# Side-chain replacements in a minibinder against a diatom SET domain-containing protein

Target, a SET domain-containing protein from Bacillariophyta: MQDRSDEPQHIFPTHPAFLVPVEIKDADPVIYGETGHKGVFTTSDIPKGEKDIWVWTDRVIAIHHNELDAYIEKNFGNDSKMDIQIFLRQGFILPQSSPEEGEKQEDSSTKGKEDHYFYSNPTDAGRFTNHSNEPNIGMDGALRDISAGEELFMDYSFHSNPIWYQNICSKYDVLTEAQVVQESKK

Starting binder: MRIEELSDMSNEDILRYLSENPDELVDNAIEQYLEETGGKPPTPDSILQMIFAALLRLAAKNKMDPDEQADLAAIYEIFLAVVREKLPQ

Co-folded model of the target and the binder:
Amino acid sequence: MQDRSDEPQHIFPTHPAFLVPVEIKDADPVIYGETGHKGVFTTSDIPKGEKDIWVWTDRVIAIHHNELDAYIEKNFGNDSKMDIQIFLRQGFILPQSSPEEGEKQEDSSTKGKEDHYFYSNPTDAGRFTNHSNEPNIGMDGALRDISAGEELFMDYSFHSNPIWYQNICSKYDVLTEAQVVQESKK
Amino acid sequence: MRIEELSDMSNEDILRYLSENPDELVDNAIEQYLEETGGKPPTPDSILQMIFAALLRLAAKNKMDPDEQADLAAIYEIFLAVVREKLPQ
């Protein structure tokens, strides 16, 4: 794995993920605690049904769950706690496919050691898009009329929150996405 | 055939199959969604979430490189168009 400082710019796409005008700025500190947590805010009115708000253009880094600690130790220095926190906060875990464990590519000797990946999209502005149980955008565009100045939210409740991820987040004092969702309901 | 079942093929063959069979793969994703949710009505958003996740899991399992992932992102746009056609709002 390359040192973060040594990676060429051409490996990470620089294209904006949003097809509508947006601004990245501090999100509501009441929900997210300390200042510095970012959100995506539209600078124009977006009508309900507007398509193509966000596009997948960036490379996604997938790190096997057994390798995530080592990846962090290799790619972040001792004074990089805030960078580690941002990295963990902006990454995500996807649920495993539904087939029985015997239908996965792994043989039966690896039962209970399912392949889980931490996904990171470090160059895509979409990584700043926060979760809401009442989102205003989805994968298919605007779910309702959105006024200029509003923050854009997606529903990430389909993301997984496995124990291994909770443990790593706790190690670096990071609330998981599920914990942030739970706190916002209070 | 489901997207994640393609993992035994070479990455080149996977990308070709995805690009050449979007209607079949979307139909199968809708069918999978119905099975997993016990028949909840599919929406474009819910099907696209499932497809996006399946593509990412496939890319991770098959260790797709940056050029292959760029192709995958372009293929996702094909799936997006097909889902919108099959599940209009």
């Amino acid at each position: 794995m390359q040192d973060r400082s040594d990676e060429p710019q051409h490996i990470f796409p620089t294209h904006p993920a949003f097809l509508v005008p947006v601004e990245i700025k501090d999100a509501d500190p009441v929900i997210y605690g300390e200042t510095g947590h970012k959100g995506v805010f539209t600078t124009s009115d977006i009508p309900k049904g507007e398509k193509d708000i966000w596009v997948w253009t960036d490379r996604v880094i997938a790190i096997h769950h057994n390798e995530l600690d080592a990846y962090i130790e290799k790619n972040f220095g001792n004074d990089s706690k805030m960078d580690i926190q941002i990295f963990l906060r902006q990454g995500f875990i996807l649920p495993q496919s539904s087939p029985e464990e015997g239908e996965k590519q792994e043989d039966s000797s690896t039962k209970g050691k399912e392949d889980h990946y931490f996904y990171s999209n470090p160059t895509d502005a979409g990584r700043f898009t926060n979760h809401s149980n009442e989102p205003n955008i989805g994968m298919d565009g605007a779910l309702r009329d959105i006024s200029a100045g509003e923050e854009l939210f997606m529903d990430y409740s389909f993301h997984s929150n496995p124990i291994w991820y909770q443990n790593i987040c706790s190690k670096y004092d990071v609330l998981t996405e599920a914990q942030v969702v739970q706190e916002s309901k209070k | 055939m489901r997207i994640e079942e393609l993992s035994d093929m070479s990455n080149e063959d996977i990308l070709r199959y995805l690009s050449e069979n979007p209607d079949e793969l979307v139909d199968n994703a809708i069918e999978q969604y119905l099975e997993e949710t016990g028949g909840k009505p599919p929406t474009p958003d819910s099907i696209l979430q499932m497809i996006f996740a399946a593509l990412l899991r496939l890319a991770a399992k098959n260790k797709m490189d940056p050029d292959e992932q760029a192709d995958l992102a372009a293929i996702y746009e094909i799936f997006l168009a097909v889902v919108r056609e099959k599940l209009p709002q």

All structures and binding outcomes were computed rather than measured.

## The surface around target W56

The Q32N/A53N/A73Y mutant looked like a far weaker binder than the starting design in the prediction. Binder A53 and A73 had rested against target L94 and W56, respectively, while Q32 only grazed target S98. The mutant could not be placed reliably on the target, and no single replacement could be blamed.

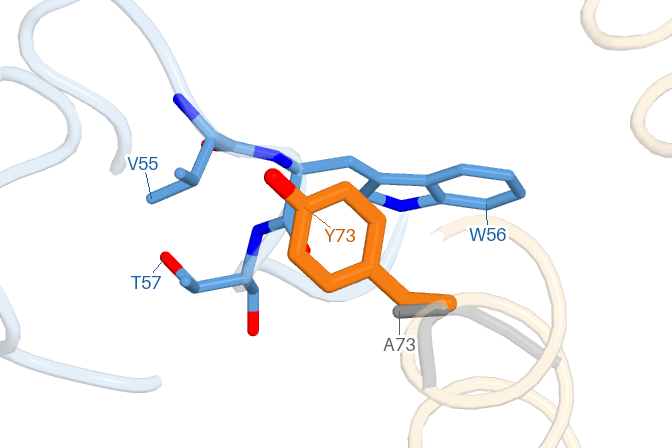
A73Y laid onto the earlier pose near target V55, W56 and T57, with the old side chain gray, the new one orange and target residues blue. These views use one predicted model apiece and draw its polar contacts as dashes; the discussion ignores those that don't recur across predictions.

Following L56Y/A73E/Y76F, predicted binding was sharply reduced, and no dependable bound structure emerged. Binder L56 had sat among target W56, V60, F92 and L94, with A73 and Y76 also against W56. Tyrosine may have crowded this nonpolar pocket, or glutamate may have been ill suited beside the tryptophan.

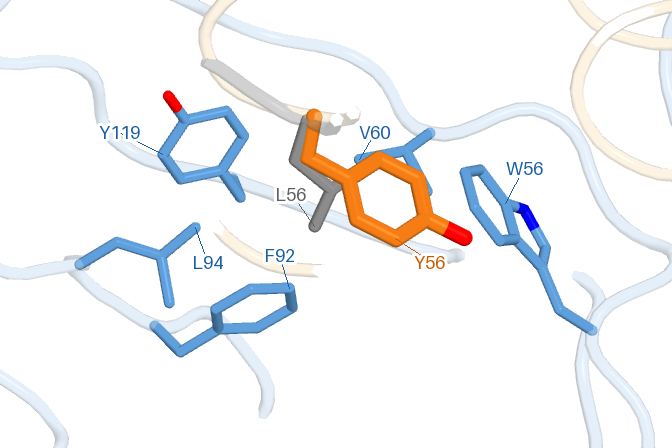
L56Y laid onto the earlier pose among target W56, V60, F92, L94 and Y119.

With F52R/A73F, binding was predicted to be much poorer, again without a reliable pose. Binder F52 had contacted target W54, W56 and M139. Burying a charged arginine there would plausibly be costly, although this mutant could not separate that effect from the replacement at 73.

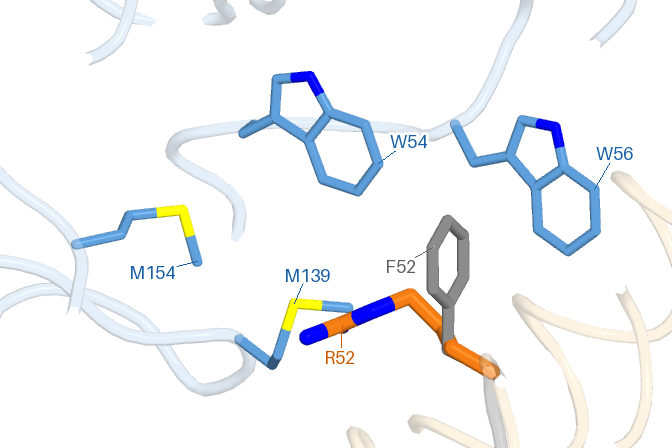
F52R laid onto the earlier pose beside target W54, W56 and M139.

## Along the binder's third helix

For D45H/A60W, predicted affinity worsened greatly and the binding mode was unresolved. Binder D45 had touched target G138 and hydrogen-bonded to the M139 backbone, while A60 lay against target Y117 and Y119. Histidine may have broken the hydrogen bond, and tryptophan may not have fitted where alanine had.

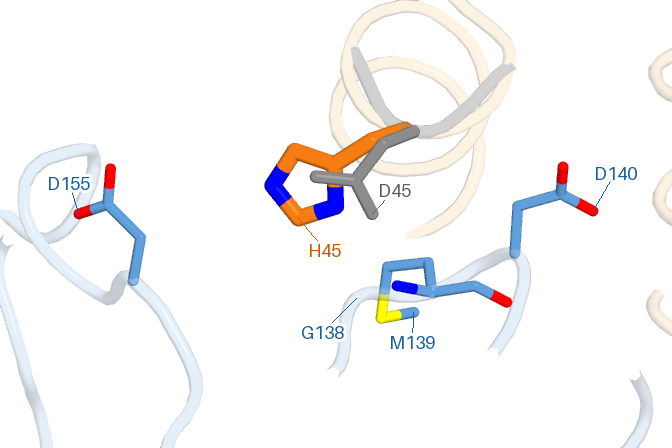
D45H laid onto the earlier pose near target G138, M139 and D140.

E36H/Q49Y probably made no difference to predicted binding. Binder position 36 only brushed target S98 with either side chain. Y49 kept the glutamine's contact with target F158 and also reached M139, but this brought no evident benefit, and the starting design remained the working design.

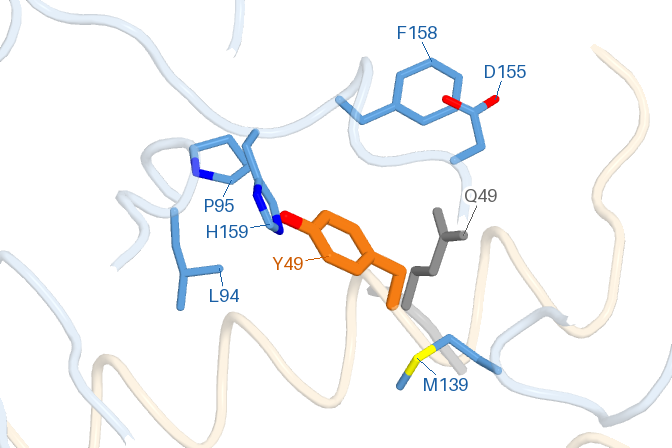
Q49Y near target M139, D155, F158 and H159.

The R57V/A60K mutant was modelled as a far worse binder than the working design, with no trustworthy placement. Binder R57 had hydrogen-bonded to the backbone of target P95, which a valine side chain cannot do. As in D45H/A60W, the small A60 also gave way to a long side chain, suggesting limited room beside target Y117 and Y119.

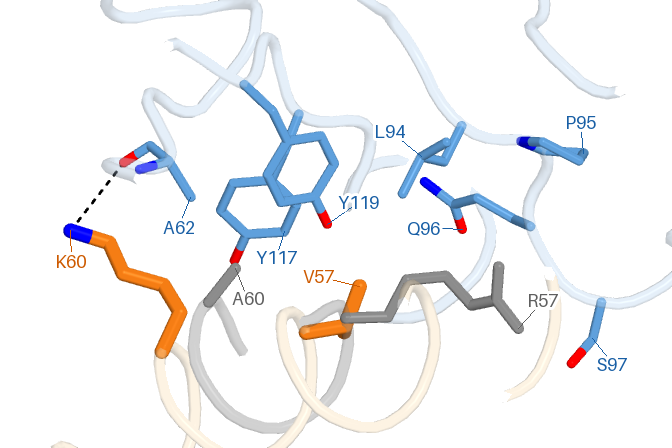
A60K and R57V near target L94, P95, Y117 and Y119.

Following L56A/Y76L, computed binding fell steeply and the complex could not be modelled with confidence. Both replacements shrank binder side chains that had covered target W56, probably leaving that surface poorly filled. Mutants with a larger and a smaller residue at binder 56 had now both fared badly, though each also altered Y76.

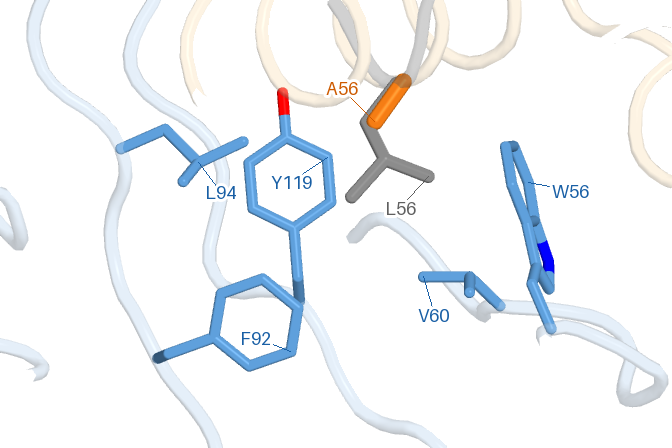
L56A laid onto the earlier pose among target W56, V60, F92 and L94.

## The flanks of the hydrophobic patch

With R57Q/L80K, binding was expected to be better, and this mutant became the working design. Binder Q57 kept the hydrogen bond to the target P95 backbone and added contact with L94. Binder L80 had scarcely reached target D52 and M139, whereas K80 formed a salt bridge with D52, perhaps offsetting repulsion from binder E77. Binder R84 also gained a hydrogen bond to the target D140 backbone. The contribution of each replacement was not resolved.

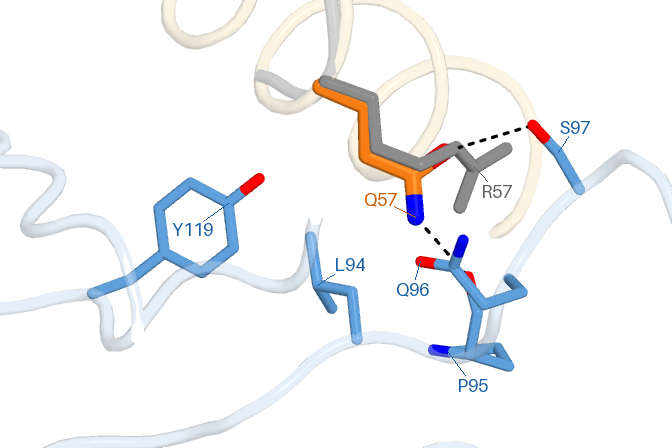
R57Q beside target L94, P95 and S97.

For I14K/A53Y, predicted affinity improved, and both replacements were carried forward. Binder position 14 had no consistent target contact before or after. Where A53 had touched only target L94, Y53 also reached F158 and H159 and hydrogen-bonded to the histidine. A ring with a polar tip suited these neighbors and probably explained the gain, even though binder Q49 lost contact with target F158, and binder L56 with target L94.

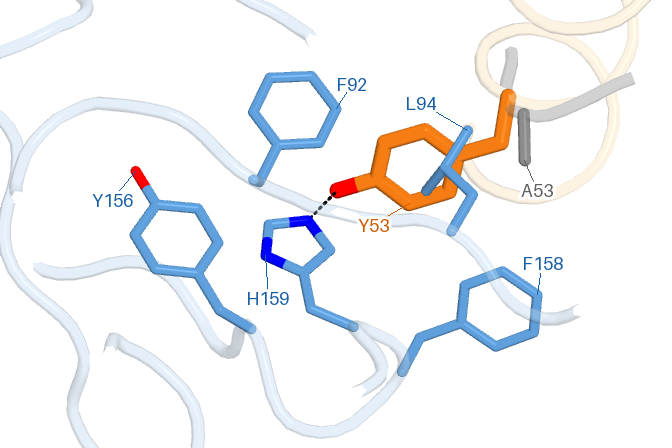
A53Y beside target L94, F158 and H159.

K40E/M50R/A73F probably improved binding according to the prediction, and all three entered the working design. Binder positions 40 and 50 made no lasting contact with the target. F73 extended the alanine's contact with target W56 to T57 and D58, making it the likeliest contributor, and binder D45 gained contact with target L143. In hindsight, F52R was the more probable cause of the loss in F52R/A73F.

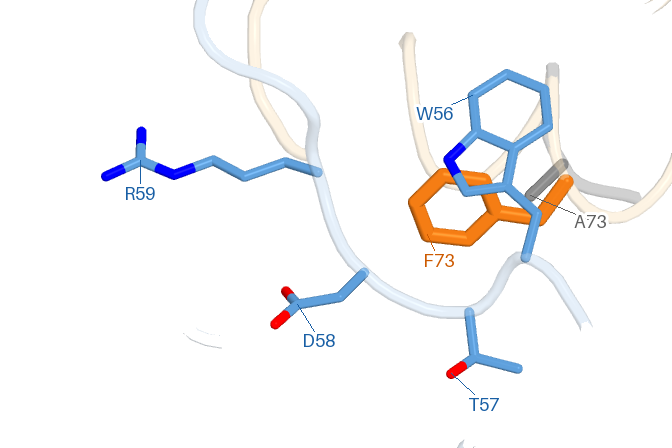
A73F beside target W56, T57 and D58.

The Y53A/F73A/K80L mutant, which restored three starting residues, looked like a far worse binder than the working design in the model. Binder position 53 lost target H159, position 73 lost T57 and D58, and position 80 lost its salt bridge with D52. The return of the binder Q49 and L56 contacts with target F158 and L94 did not compensate. This supported the joint importance of Y53, F73 and K80 without ranking them.

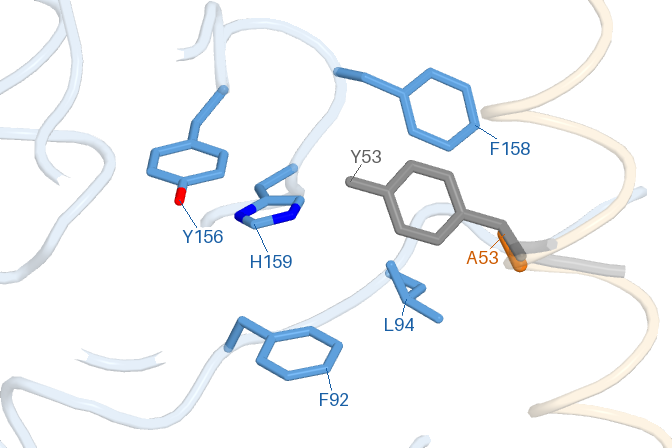
Y53A beside target L94, F158 and H159.

## Polar contacts and neighboring packing

Following Q69T/Q89I, predicted binding was greatly reduced. Binder Q69 had hydrogen-bonded to the backbone of target V60, which the shorter threonine apparently could not reach. Binder Q89 had only skimmed target K51, so position 69 was the likelier cause. Binder D45, F52 and L55 also lost contact with target L143, W54 and W56, respectively, suggesting that the glutamine helped seat the whole binder.

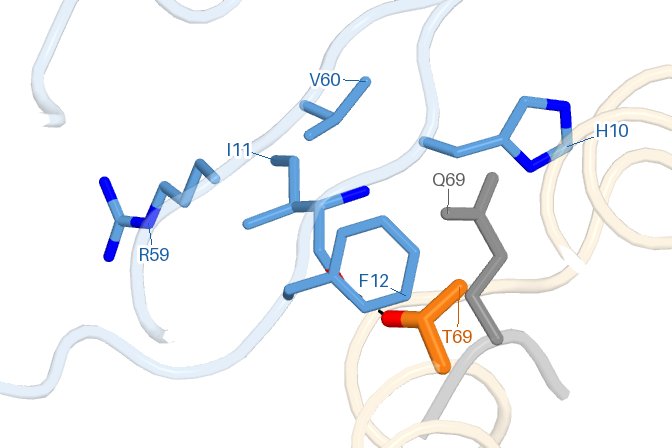
Q69T near target R59 and V60.

With D45K/R84W, binding was expected to be far poorer, and no reliable complex was obtained. Binder D45 had hydrogen-bonded to the target M139 backbone, and R84 had formed salt bridges with target D52 and D140. Lysine cannot accept a hydrogen bond as aspartate does, and tryptophan cannot form salt bridges, so either replacement could have been responsible.

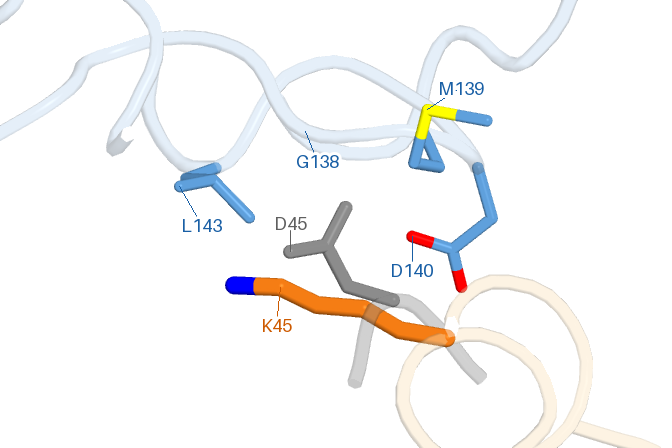
D45K near target G138, M139, D140 and L143.

For F52I/F73L, computed affinity worsened, though less severely. Binder I52 still met target W54, W56 and M139, while L73 kept W56 and T57 but lost D58. Binder D45, L56 and L72 lost contact with target L143, Y119 and W56, respectively. The smaller aliphatic side chains appeared to preserve the binding mode while filling the surface less well than the rings.

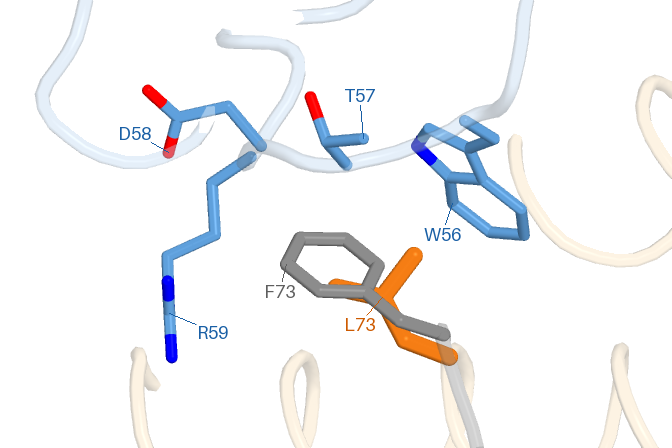
F73L beside target W56, T57 and D58.

E4A/Q57L probably left predicted binding unchanged and was not adopted. Binder position 4 lost only a marginal contact with target S97. L57 gave up the glutamine's contact with target L94 and hydrogen bond to P95, and lay against Y117 instead. That hydrogen bond therefore seemed replaceable, which cast more suspicion on A60K in R57V/A60K.

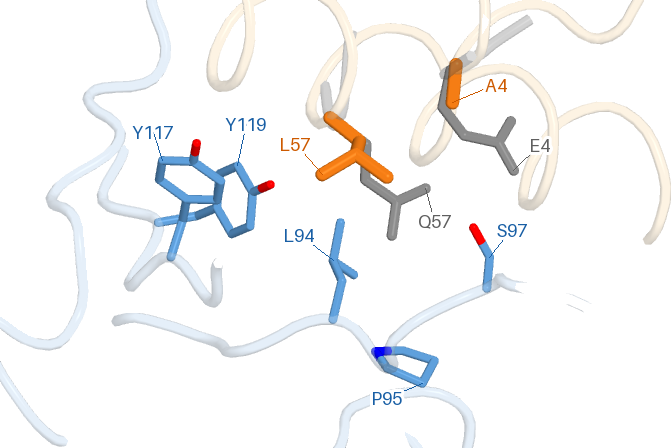
Q57L and E4A near target L94, P95, S97 and Y117.

The E4T/D45K mutant was predicted to be a far worse binder than the working design and had no dependable pose. Because binder E4 was peripheral and had tolerated alanine, D45K was the probable cause. The aspartate's fit against target G138, L143 and the M139 backbone seemed to matter more than any attraction between lysine and nearby target D140.

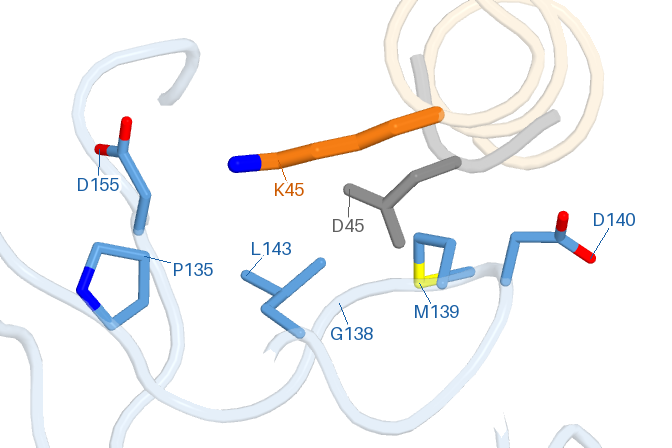
D45K near target G138, M139, D140, L143 and D155.

## The interface as a whole

The best design carried I14K/K40E/M50R/A53Y/R57Q/A73F/L80K. It had a confidently modelled interface and was predicted to bind far better than the starting design.

Its sequence: MRIEELSDMSNEDKLRYLSENPDELVDNAIEQYLEETGGEPPTPDSILQRIFYALLQLAAKNKMDPDEQADLFAIYEIFKAVVREKLPQ

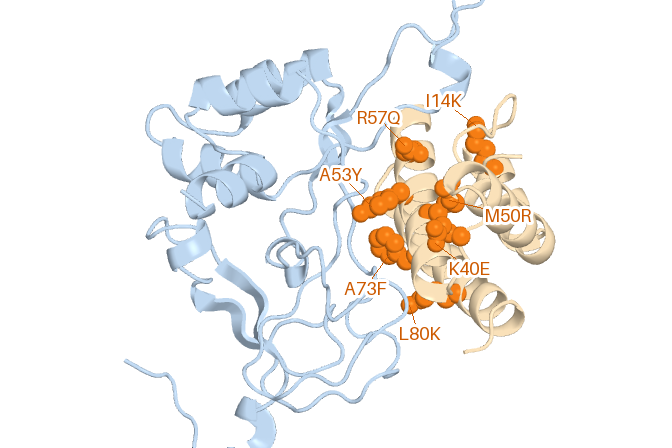
The final complex, with the target pale blue, the binder pale orange and side chains that differ from the start as orange spheres.

The predictions favored a hydrophobic core around target W56, formed by binder F52, L55, L56, L72, F73 and Y76. Aromatic rings were preferred at binder 52 and 73, leucine at 56, and a small residue at 60 against target Y117 and Y119. Tyrosine at binder 53 offered both packing and a hydrogen bond toward target F158 and H159.

Around this core, they favored binder D45 and Q69 as partners for the target backbone at M139 and V60, and positively charged K80 and R84 facing the acidic patch of target D52 and D140. Binder positions 4, 36, 49 and 57 tolerated some variation.

Every mutant combined replacements, so individual preferences remained inferences. On that basis, the predictions argued against charge at binder 52, bulk at 60, lysine or histidine at 45, a shorter side chain at 69, and smaller residues over target W56.